# Side-chain chemistry of a minibinder against a PepSY-like beta-lactamase-inhibitor

A binder at this site had to match two kinds of surface at once: a helix rich in nonpolar side chains, and a sheet where tyrosines and lysines mixed aromatic, hydrogen-bonding and charged groups. The target was a PepSY-like beta-lactamase-inhibitor from Flavobacteriaceae, and the binder was a helical miniprotein of 90 residues. All structures and outcomes here were predicted by a structural model and, though plausible, remain untested by experiment.

Target sequence: MKIMKKAFVLVLGLFLMACGSEEKKKTDPSKNNTKTDVETPKETTPTYPKLADVPQQLNYIFNNGYEFADDIKVDFIALESKGGDKYQLIYGLESGTDYAKVEALKISAVFYAKDPSKFKEEIYVKRKSKQIPAVCELFSLDGGVVIAHDFEIEPKDFTQVKFYFYNDQGVINKKMLTVREVKLSK

Starting binder sequence: GLSEKQKLQLFKKFMPVVEQINKENNGDADVVFEALKEAADVLQEAGVSKEEIIKDLNQYMYKALNHPPEDFDSDILDVVMKMVDYLKSQ

Folding the sequences together gives this model.
């Protein structure tokens, strides 16, 4: 631990003089679309759009229920193939969840590849993982409410996937949820 | 003394050192957690409140979940979350 203490002292001295700029990369292209439920004012609780084109039987990677935070409980996580390298994550929300609070959040799934060399981009090979951040967009499915988002990923075998709810004030999980040995469906 | 802005900037520069220690110790979570505790002690002695440290740790995780740096080890998030819990329990 002596090296660690020395490194801290030296770096803290340098930090007093520096003011870094952080990231700069990328502007999100434009719009995403469609689903805007252009709503008119109105009244009763919002009706979320139906999640289309899901199979009758979902491919659950987790179905034991998990409380990420007060008022945010997920009953299941399903992972559906959309063809090729395209997939959809579906997060079933427990009845009684504060949907407005969920809509204000992002969720990130961090996929740890069993063979990281199969990522197409070198950055993910180096990290051995790929994070998939998404806005928590809500849909109705089978009488419940879900978060769903599409993504692309190339490896098919993962040692684990970790899930985080967060916003610009931080991570709100009491603890991260880890799902082990995830294989993407064909 | 350091301004409030300078204190926050100091913390935001600290995490690369923790990341380097993580790499040098093969991601040993106990080693990295002790490094974070020592860093928090130094920051508090310099006048940074634990609430400011918690805020900056949360901001670090937010950025890492959206746009991590090229050499980021995403396993460090578990340790940072443990550190946030530790500071809240003080």
């Amino acid at each position: 631990m002596k090296i660690m203490k020395k490194a801290f002292v030296l770096v803290l001295g340098l930090f007093l003089m520096a003011c870094g700029s952080e990231e700069k990369k990328k502007t999100d292209p434009s719009k995403n679309n469609t689903k805007t439920d252009v709503e008119t004012p109105k009244e009763t609780t919002p009706t979320y759009p139906k999640l289309a084109d899901v199979p009758q039987q979902l491919n659950y990677i987790f179905n034991n229920g998990y409380e990420f935070a007060d008022d945010i409980k997920v009953d299941f996580i399903a992972l559906e193939s959309k063809g090729g390298d395209k997939y959809q994550l579906i997060y079933g929300l427990e009845s009684g969840t504060d949907y407005a609070k969920v809509e204000a959040l992002k969720i990130s799934a961090v996929f740890y590849a069993k063979d990281p060399s199969k990522f197409k981009e070198e950055i993910y090979v180096k990290r051995k993982s790929k994070q998939i951040p998404a806005v928590c967009e809500l849909f109705s499915l089978d009488g419940g409410v879900v978060i769903a988002h599409d993504f692309e990923i190339e490896p098919k075998d993962f040692t684990q996937v970790k899930f985080y709810f967060y916003n610009d004030q931080g991570v709100i999980n009491k603890k991260m949820l880890t799902v082990r040995e995830v294989k993407l469906s064909k | 003394g350091l301004s409030e802005k300078q204190k926050l900037q100091l913390f935001k520069k600290f995490m690369p050192v923790v990341e380097q220690i993580n790499k040098e110790n093969n991601g040993d979570a106990d080693v990295v957690f002790e490094a974070l505790k020592e860093a928090a002690d130094v920051l508090q002695e310099a006048g940074v409140s634990k609430e400011e440290i918690i805020k900056d740790l949360n901001q670090y995780m937010y950025k890492a979940l959206n746009h991590p740096p090229e050499d980021f080890d995403s396993d460090i998030l578990d340790v940072v979350m443990k550190m946030v819990d530790y500071l809240k329990s003080q």

Binder helices 1 and 2 initially faced the target's N-terminal helix, while helices 3 and 4 and their connecting loop met the sheet and its surroundings. Each step was made from, and compared with, the parent sequence, meaning the best design up to that point.

## The connecting loop and helix 1

Step 1, H67S, replaced a binder loop histidine that had no persistent contact with the target. Predicted affinity decreased, and the edit was dropped. The variant could not be placed reliably on the target, so contacts offered no explanation, although His67 may have helped shape the loop.

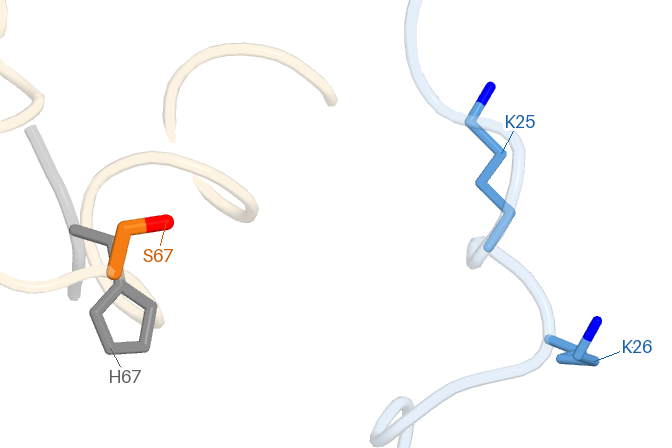
The H67S edit is shown with the old side chain in gray, the new one in orange, and target Lys25 and Lys26 in blue. These views use one predicted model apiece and draw its polar contacts as dashes; only those that persist from model to model count as bonds in the text.

In step 2, I21V shortened a helix 1 side chain that also lacked a steady partner. The variant was expected to be a weaker binder and was set aside. Val21 only grazed target Ile3 and Ala7, the binder shifted, and its Ser74 lost a hydrogen bond to target Ser129 while gaining contact with Tyr112. The missing methyl group may have altered packing within the binder.

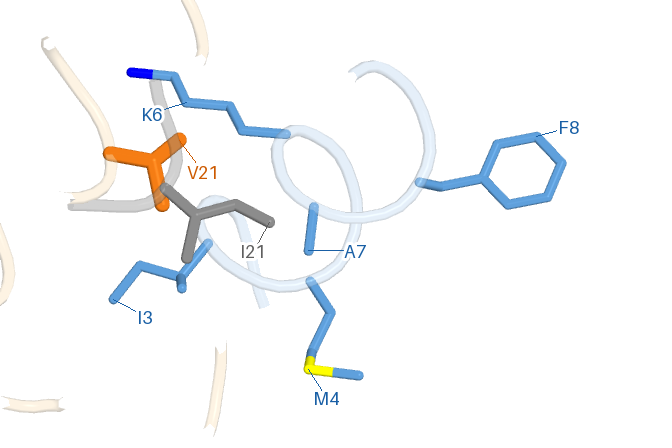
The I21V edit is shown with target Ile3, Met4, Ala7 and Phe8.

Step 3 introduced K13L in helix 1, where the lysine had rested against target Phe15 and Cys19. The modelled interaction got stronger, and this variant became the parent sequence. Leu13 lay against target Val11 and Phe15, and binder Leu2, Gln6 and Gln9 also gained contact with Phe15, although binder Leu65 lost touch with target Ser108. Leucine probably suited this greasy stretch because it supplied hydrocarbon surface without a charge needing solvation.

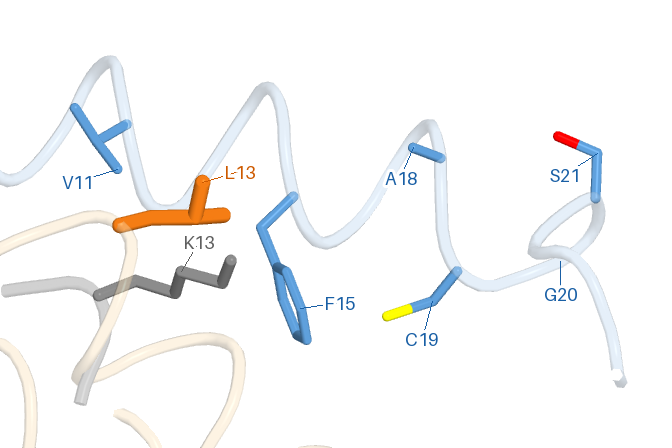
The K13L edit is shown beside target Val11, Phe15, Ala18 and Cys19.

## Helix 3 and the adjoining loop

Binder Leu65, in helix 3, sat against target Tyr164 and Tyr166 before step 4 made the edit L65I. Predicted affinity was much lower, and leucine was retained. Ile65 reached Tyr164 but not Tyr166, and neighbouring binder Asn66 lost its hydrogen bond to target Lys106. Because isoleucine has the same size but branches nearer the backbone, shape seemed to matter here as well as hydrophobicity.

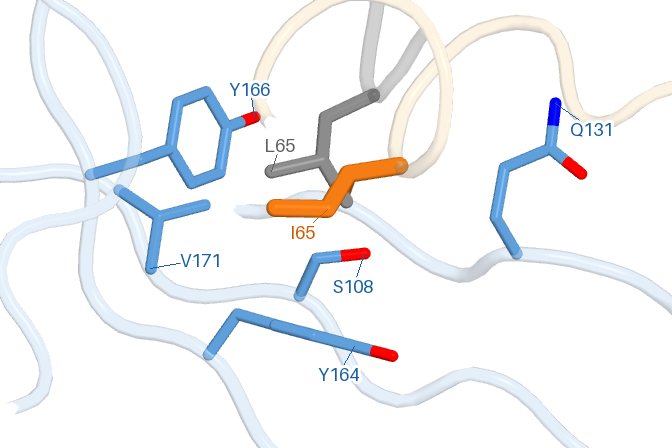
The L65I edit is shown with target Ser108, Tyr164, Tyr166 and Val171.

Step 5, F72W, enlarged a binder loop residue that had only brushed target Arg127 and Gln131. The modelled interaction got weaker, so the parent sequence stood. Trp72 settled against Gln131, but the binder moved, and its Gln9 and Leu13 lost target Phe15 while its Leu10 lost target Leu12. Accommodating the larger ring may have displaced helix 1.

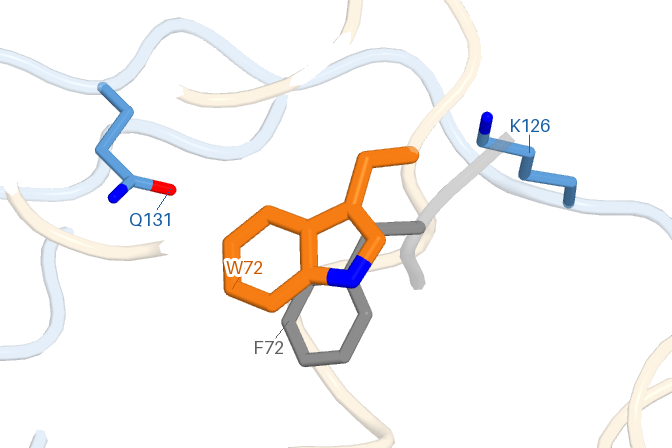
The F72W edit is shown near target Lys126 and Gln131.

## Helix 1 and the sheet-facing helices

In step 6, L10E put a carboxylate in helix 1, where leucine had touched target Leu12 and Phe15. Predicted affinity decreased sharply, and the edit was rejected. Glu10 found no lasting partner, the binder shifted, and its Leu2, Gln6 and Gln9 all lost Phe15. The likely cause was the loss of nonpolar packing, together with the cost of bringing a charge against that surface.

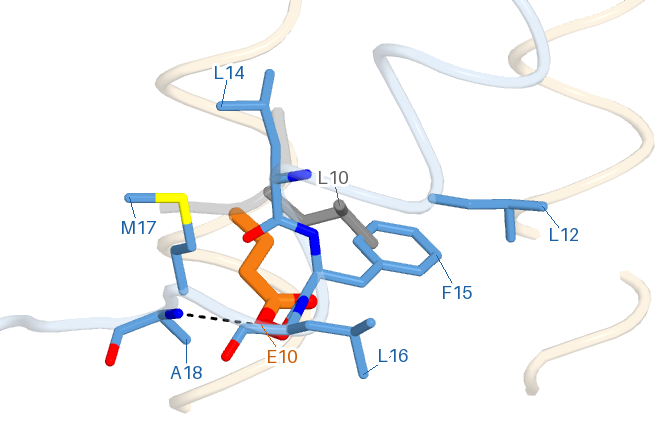
The L10E edit is shown with target Leu12, Phe15 and Leu16.

Step 7 combined V17R in helix 1 with D78N in helix 4. Binder Val17 had contacted target Phe8, while binder Asp78 had formed a salt bridge with target Lys162 and a hydrogen bond with Tyr164. This variant was expected to be a much weaker binder and was not kept. No dependable bound arrangement emerged. Either adding a charge beside Phe8 or removing one beside Lys162 could have been responsible.

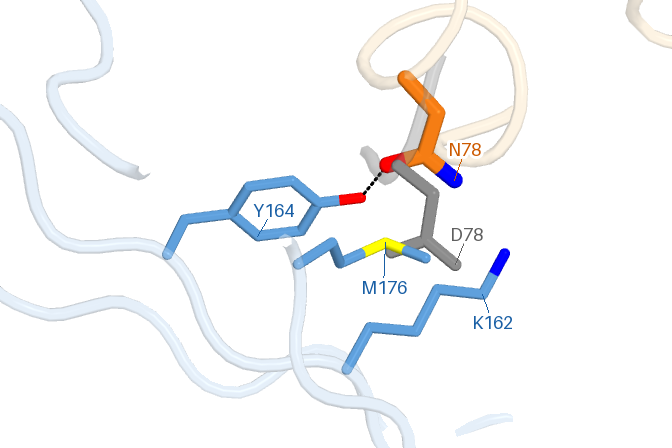
The D78N edit is shown with target Lys162, Tyr164 and Met176.

Step 8 applied Q6I to a helix 1 glutamine that lay against target Phe15 and Cys19. Predicted affinity was essentially unchanged, and the parent sequence was retained. Ile6 touched only Phe15, while binder Leu2 lost that ring and binder Val42 lost target Leu12. Any benefit of added hydrophobicity may have been offset by these losses.

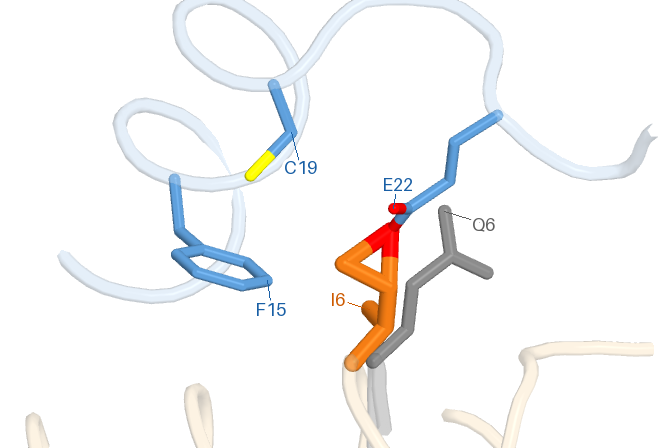
The Q6I edit is shown beside target Phe15, Cys19 and Glu22.

In step 9, L65A reduced the binder leucine that met target Tyr164 and Tyr166 to a methyl side chain. The modelled interaction got far weaker, and the edit was discarded. The binder's position on the target became uncertain. Taken with L65I, this suggested that the tyrosines called for both the reach and the shape of leucine.

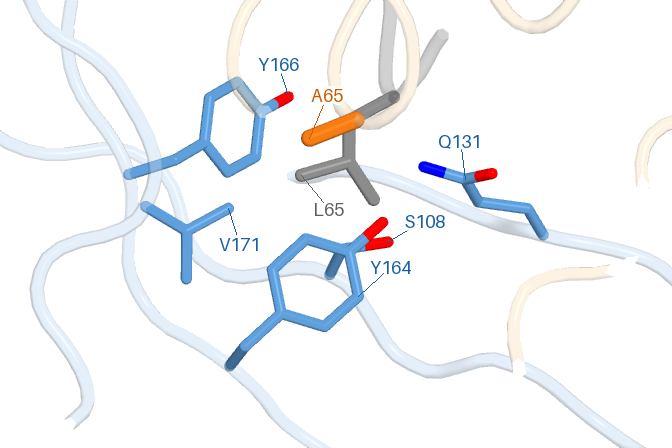
The L65A edit is shown with target Ser108, Tyr164, Tyr166 and Val171.

## Helix 2 and the aromatic contacts of the other helices

Step 10, V31N, made a helix 2 position polar where valine had lightly touched target Met4. Predicted affinity was lower, so valine stayed. Asn31 held no regular contact, and in the shifted complex binder Leu2, Gln6 and Gln9 lost target Phe15. So slight an original contact hardly explained the result, and asparagine's poor helix-forming tendency may have contributed.

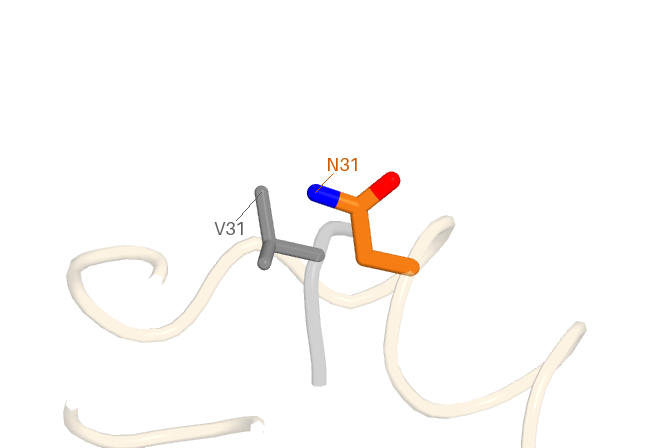
The V31N edit is shown with no target residue near enough to draw.

Step 11 paired Y62G in helix 3 with D78L in helix 4. Binder Tyr62 had lain against target Tyr166, Asn167 and Asp168, and binder Asp78 had made its polar links to target Lys162 and Tyr164. A large decrease in predicted affinity followed, and neither edit was carried forward. Gly62 merely skimmed the target around Tyr166, Leu78 touched target Tyr112 and Lys162 without pairing the charge, and binder Asn66 lost a hydrogen bond to Tyr166. The missing ring, glycine's flexibility and the lost salt bridge were all plausible causes that this step could not separate.

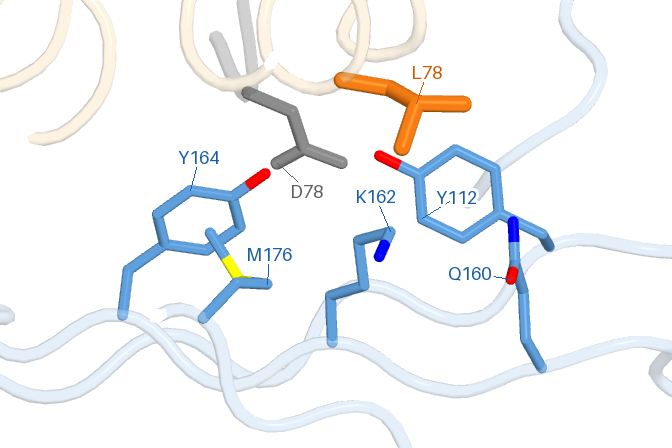
The D78L edit is shown with target Tyr112, Lys162 and Tyr164.

In step 12, L10N placed a neutral amide at the helix 1 position that contacted target Leu12 and Phe15. The result was expected to be a weaker binder, and leucine was kept. Like glutamate, Asn10 made no sustained contact, and the repositioned binder lost Phe15 from its Leu2, Gln6 and Gln9. Both edits pointed to a need for nonpolar surface, with charge probably adding a further penalty.

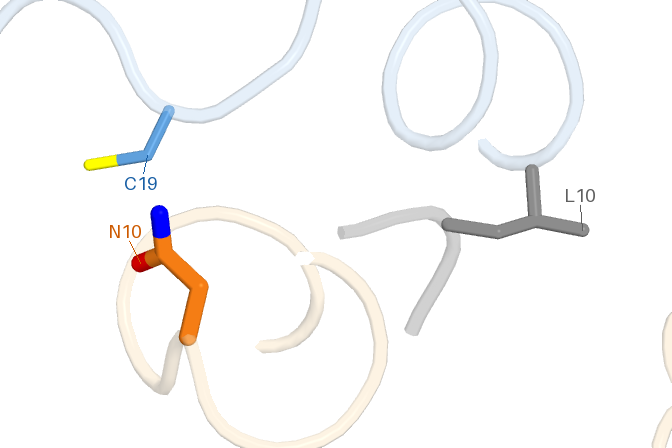
The L10N edit is shown near target Cys19, with the old binder superimposed on the new pose.

Step 13, E38D, shortened an acidic helix 2 side chain that rested on target Lys5 and Phe8. The modelled interaction stayed about as strong, and the parent sequence did not change. Aspartate kept the same partners and the same charge, which probably made the difference in length tolerable.

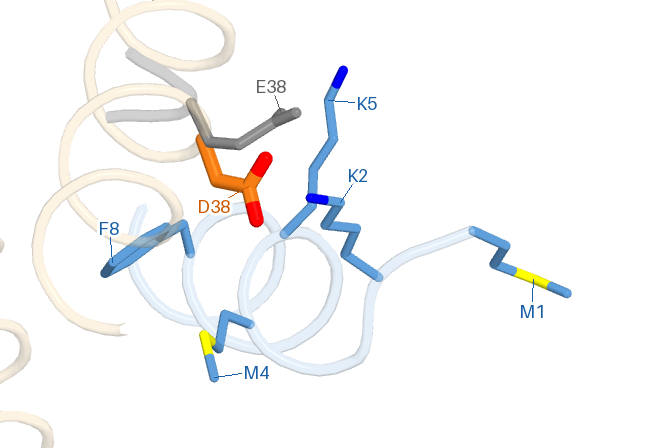
The E38D edit is shown with target Lys2, Met4, Lys5 and Phe8.

## The sheet-facing surface and the binder framework

Step 14 made the edit D75V in helix 4. Binder Asp75 had lain against target Tyr112, hydrogen-bonded to it through backbone and side chain, and formed a salt bridge with target Lys162. Predicted affinity was far lower, and the edit was dropped. The model gave no trustworthy placement for the variant. Valine could supply neither the charge nor the side-chain hydrogen bond, which likely accounted for the loss.

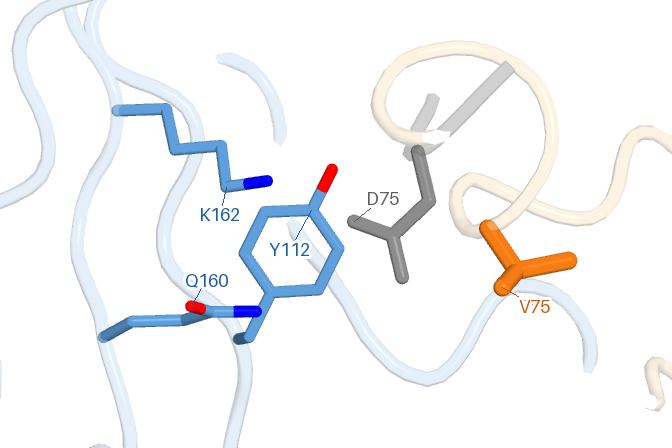
The D75V edit is shown with target Tyr112, Gln160 and Lys162.

In step 15, Y62N alone replaced the binder ring that contacted target Tyr166, Asn167 and Asp168. The modelled interaction got much weaker, so tyrosine remained. No well-defined complex was obtained. Since Asp78 was intact this time, Tyr62 appeared important in its own right, probably for a broad surface that neither asparagine nor glycine could offer.

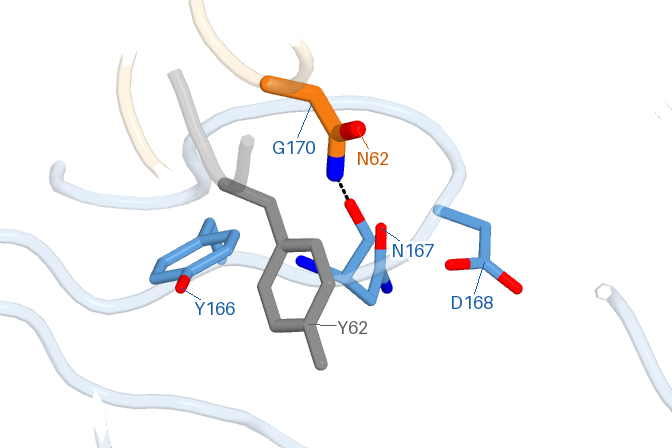
The Y62N edit is shown with target Tyr166, Asn167, Asp168 and Gly170.

Step 16 combined A29P in helix 2 with I76F in helix 4, at binder positions without persistent target contacts. Predicted affinity increased greatly, and both edits entered the parent sequence. Neither new residue engaged the target steadily. Elsewhere, binder Glu38 gained contact with target Met4 and a hydrogen bond to the backbone of Lys5, and binder Phe72 settled against target Gln131. Binder Glu34 lost target Met1, and binder Asp75 lost its packing and side-chain hydrogen bond with target Tyr112. The benefit was presumably indirect, perhaps from proline stiffening the start of helix 2 or phenylalanine filling the core, but neither edit could be credited alone.

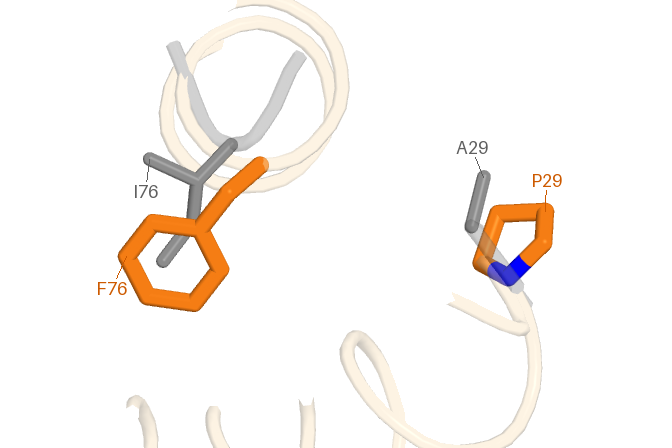
The A29P and I76F edits are shown with no target residue close enough to draw.

## The interface as a whole

The best design carried K13L, A29P and I76F and was expected to be a much stronger binder than the starting sequence. Its interface was predicted with confidence.

Final binder sequence: GLSEKQKLQLFKLFMPVVEQINKENNGDPDVVFEALKEAADVLQEAGVSKEEIIKDLNQYMYKALNHPPEDFDSDFLDVVMKMVDYLKSQ

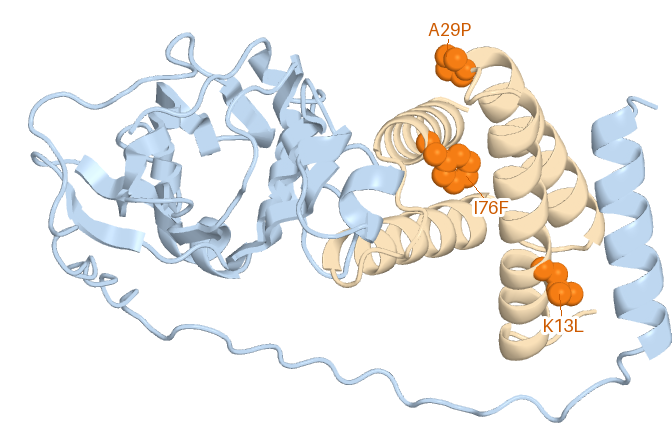
The whole final complex is shown with the target in pale blue, the binder in pale orange, and side chains that differ from the start as orange spheres.

Along the target's N-terminal helix, the predictions favored nonpolar side chains, particularly leucine at binder position 10 against target Leu12 and Phe15, and at position 13 against Phe15. Binder Phe14, Val17, Val18 and Val42 continued this surface around target Phe8. Binder position 6 accepted glutamine or isoleucine, and position 38 accepted either acidic residue.

Across the sheet, the predictions favored a broad tyrosine ring at binder position 62 beside target Tyr166, leucine at 65 against target Tyr164 and Tyr166, and aspartate at 75 opposite target Lys162. Binder Asp78 probably helped pair that lysine, although it was never edited alone. Behind the contact surface, binder Pro29 and Phe76 were favored as a pair. The changes to avoid in the binder, by these predictions, were polar residues at 10, a smaller or differently branched residue at 65, loss of the ring at 62 or the acid at 75, and a larger ring at 72. Even binder Ile21, Val31 and His67, which had little or no target contact when edited, were favored over the replacements tried.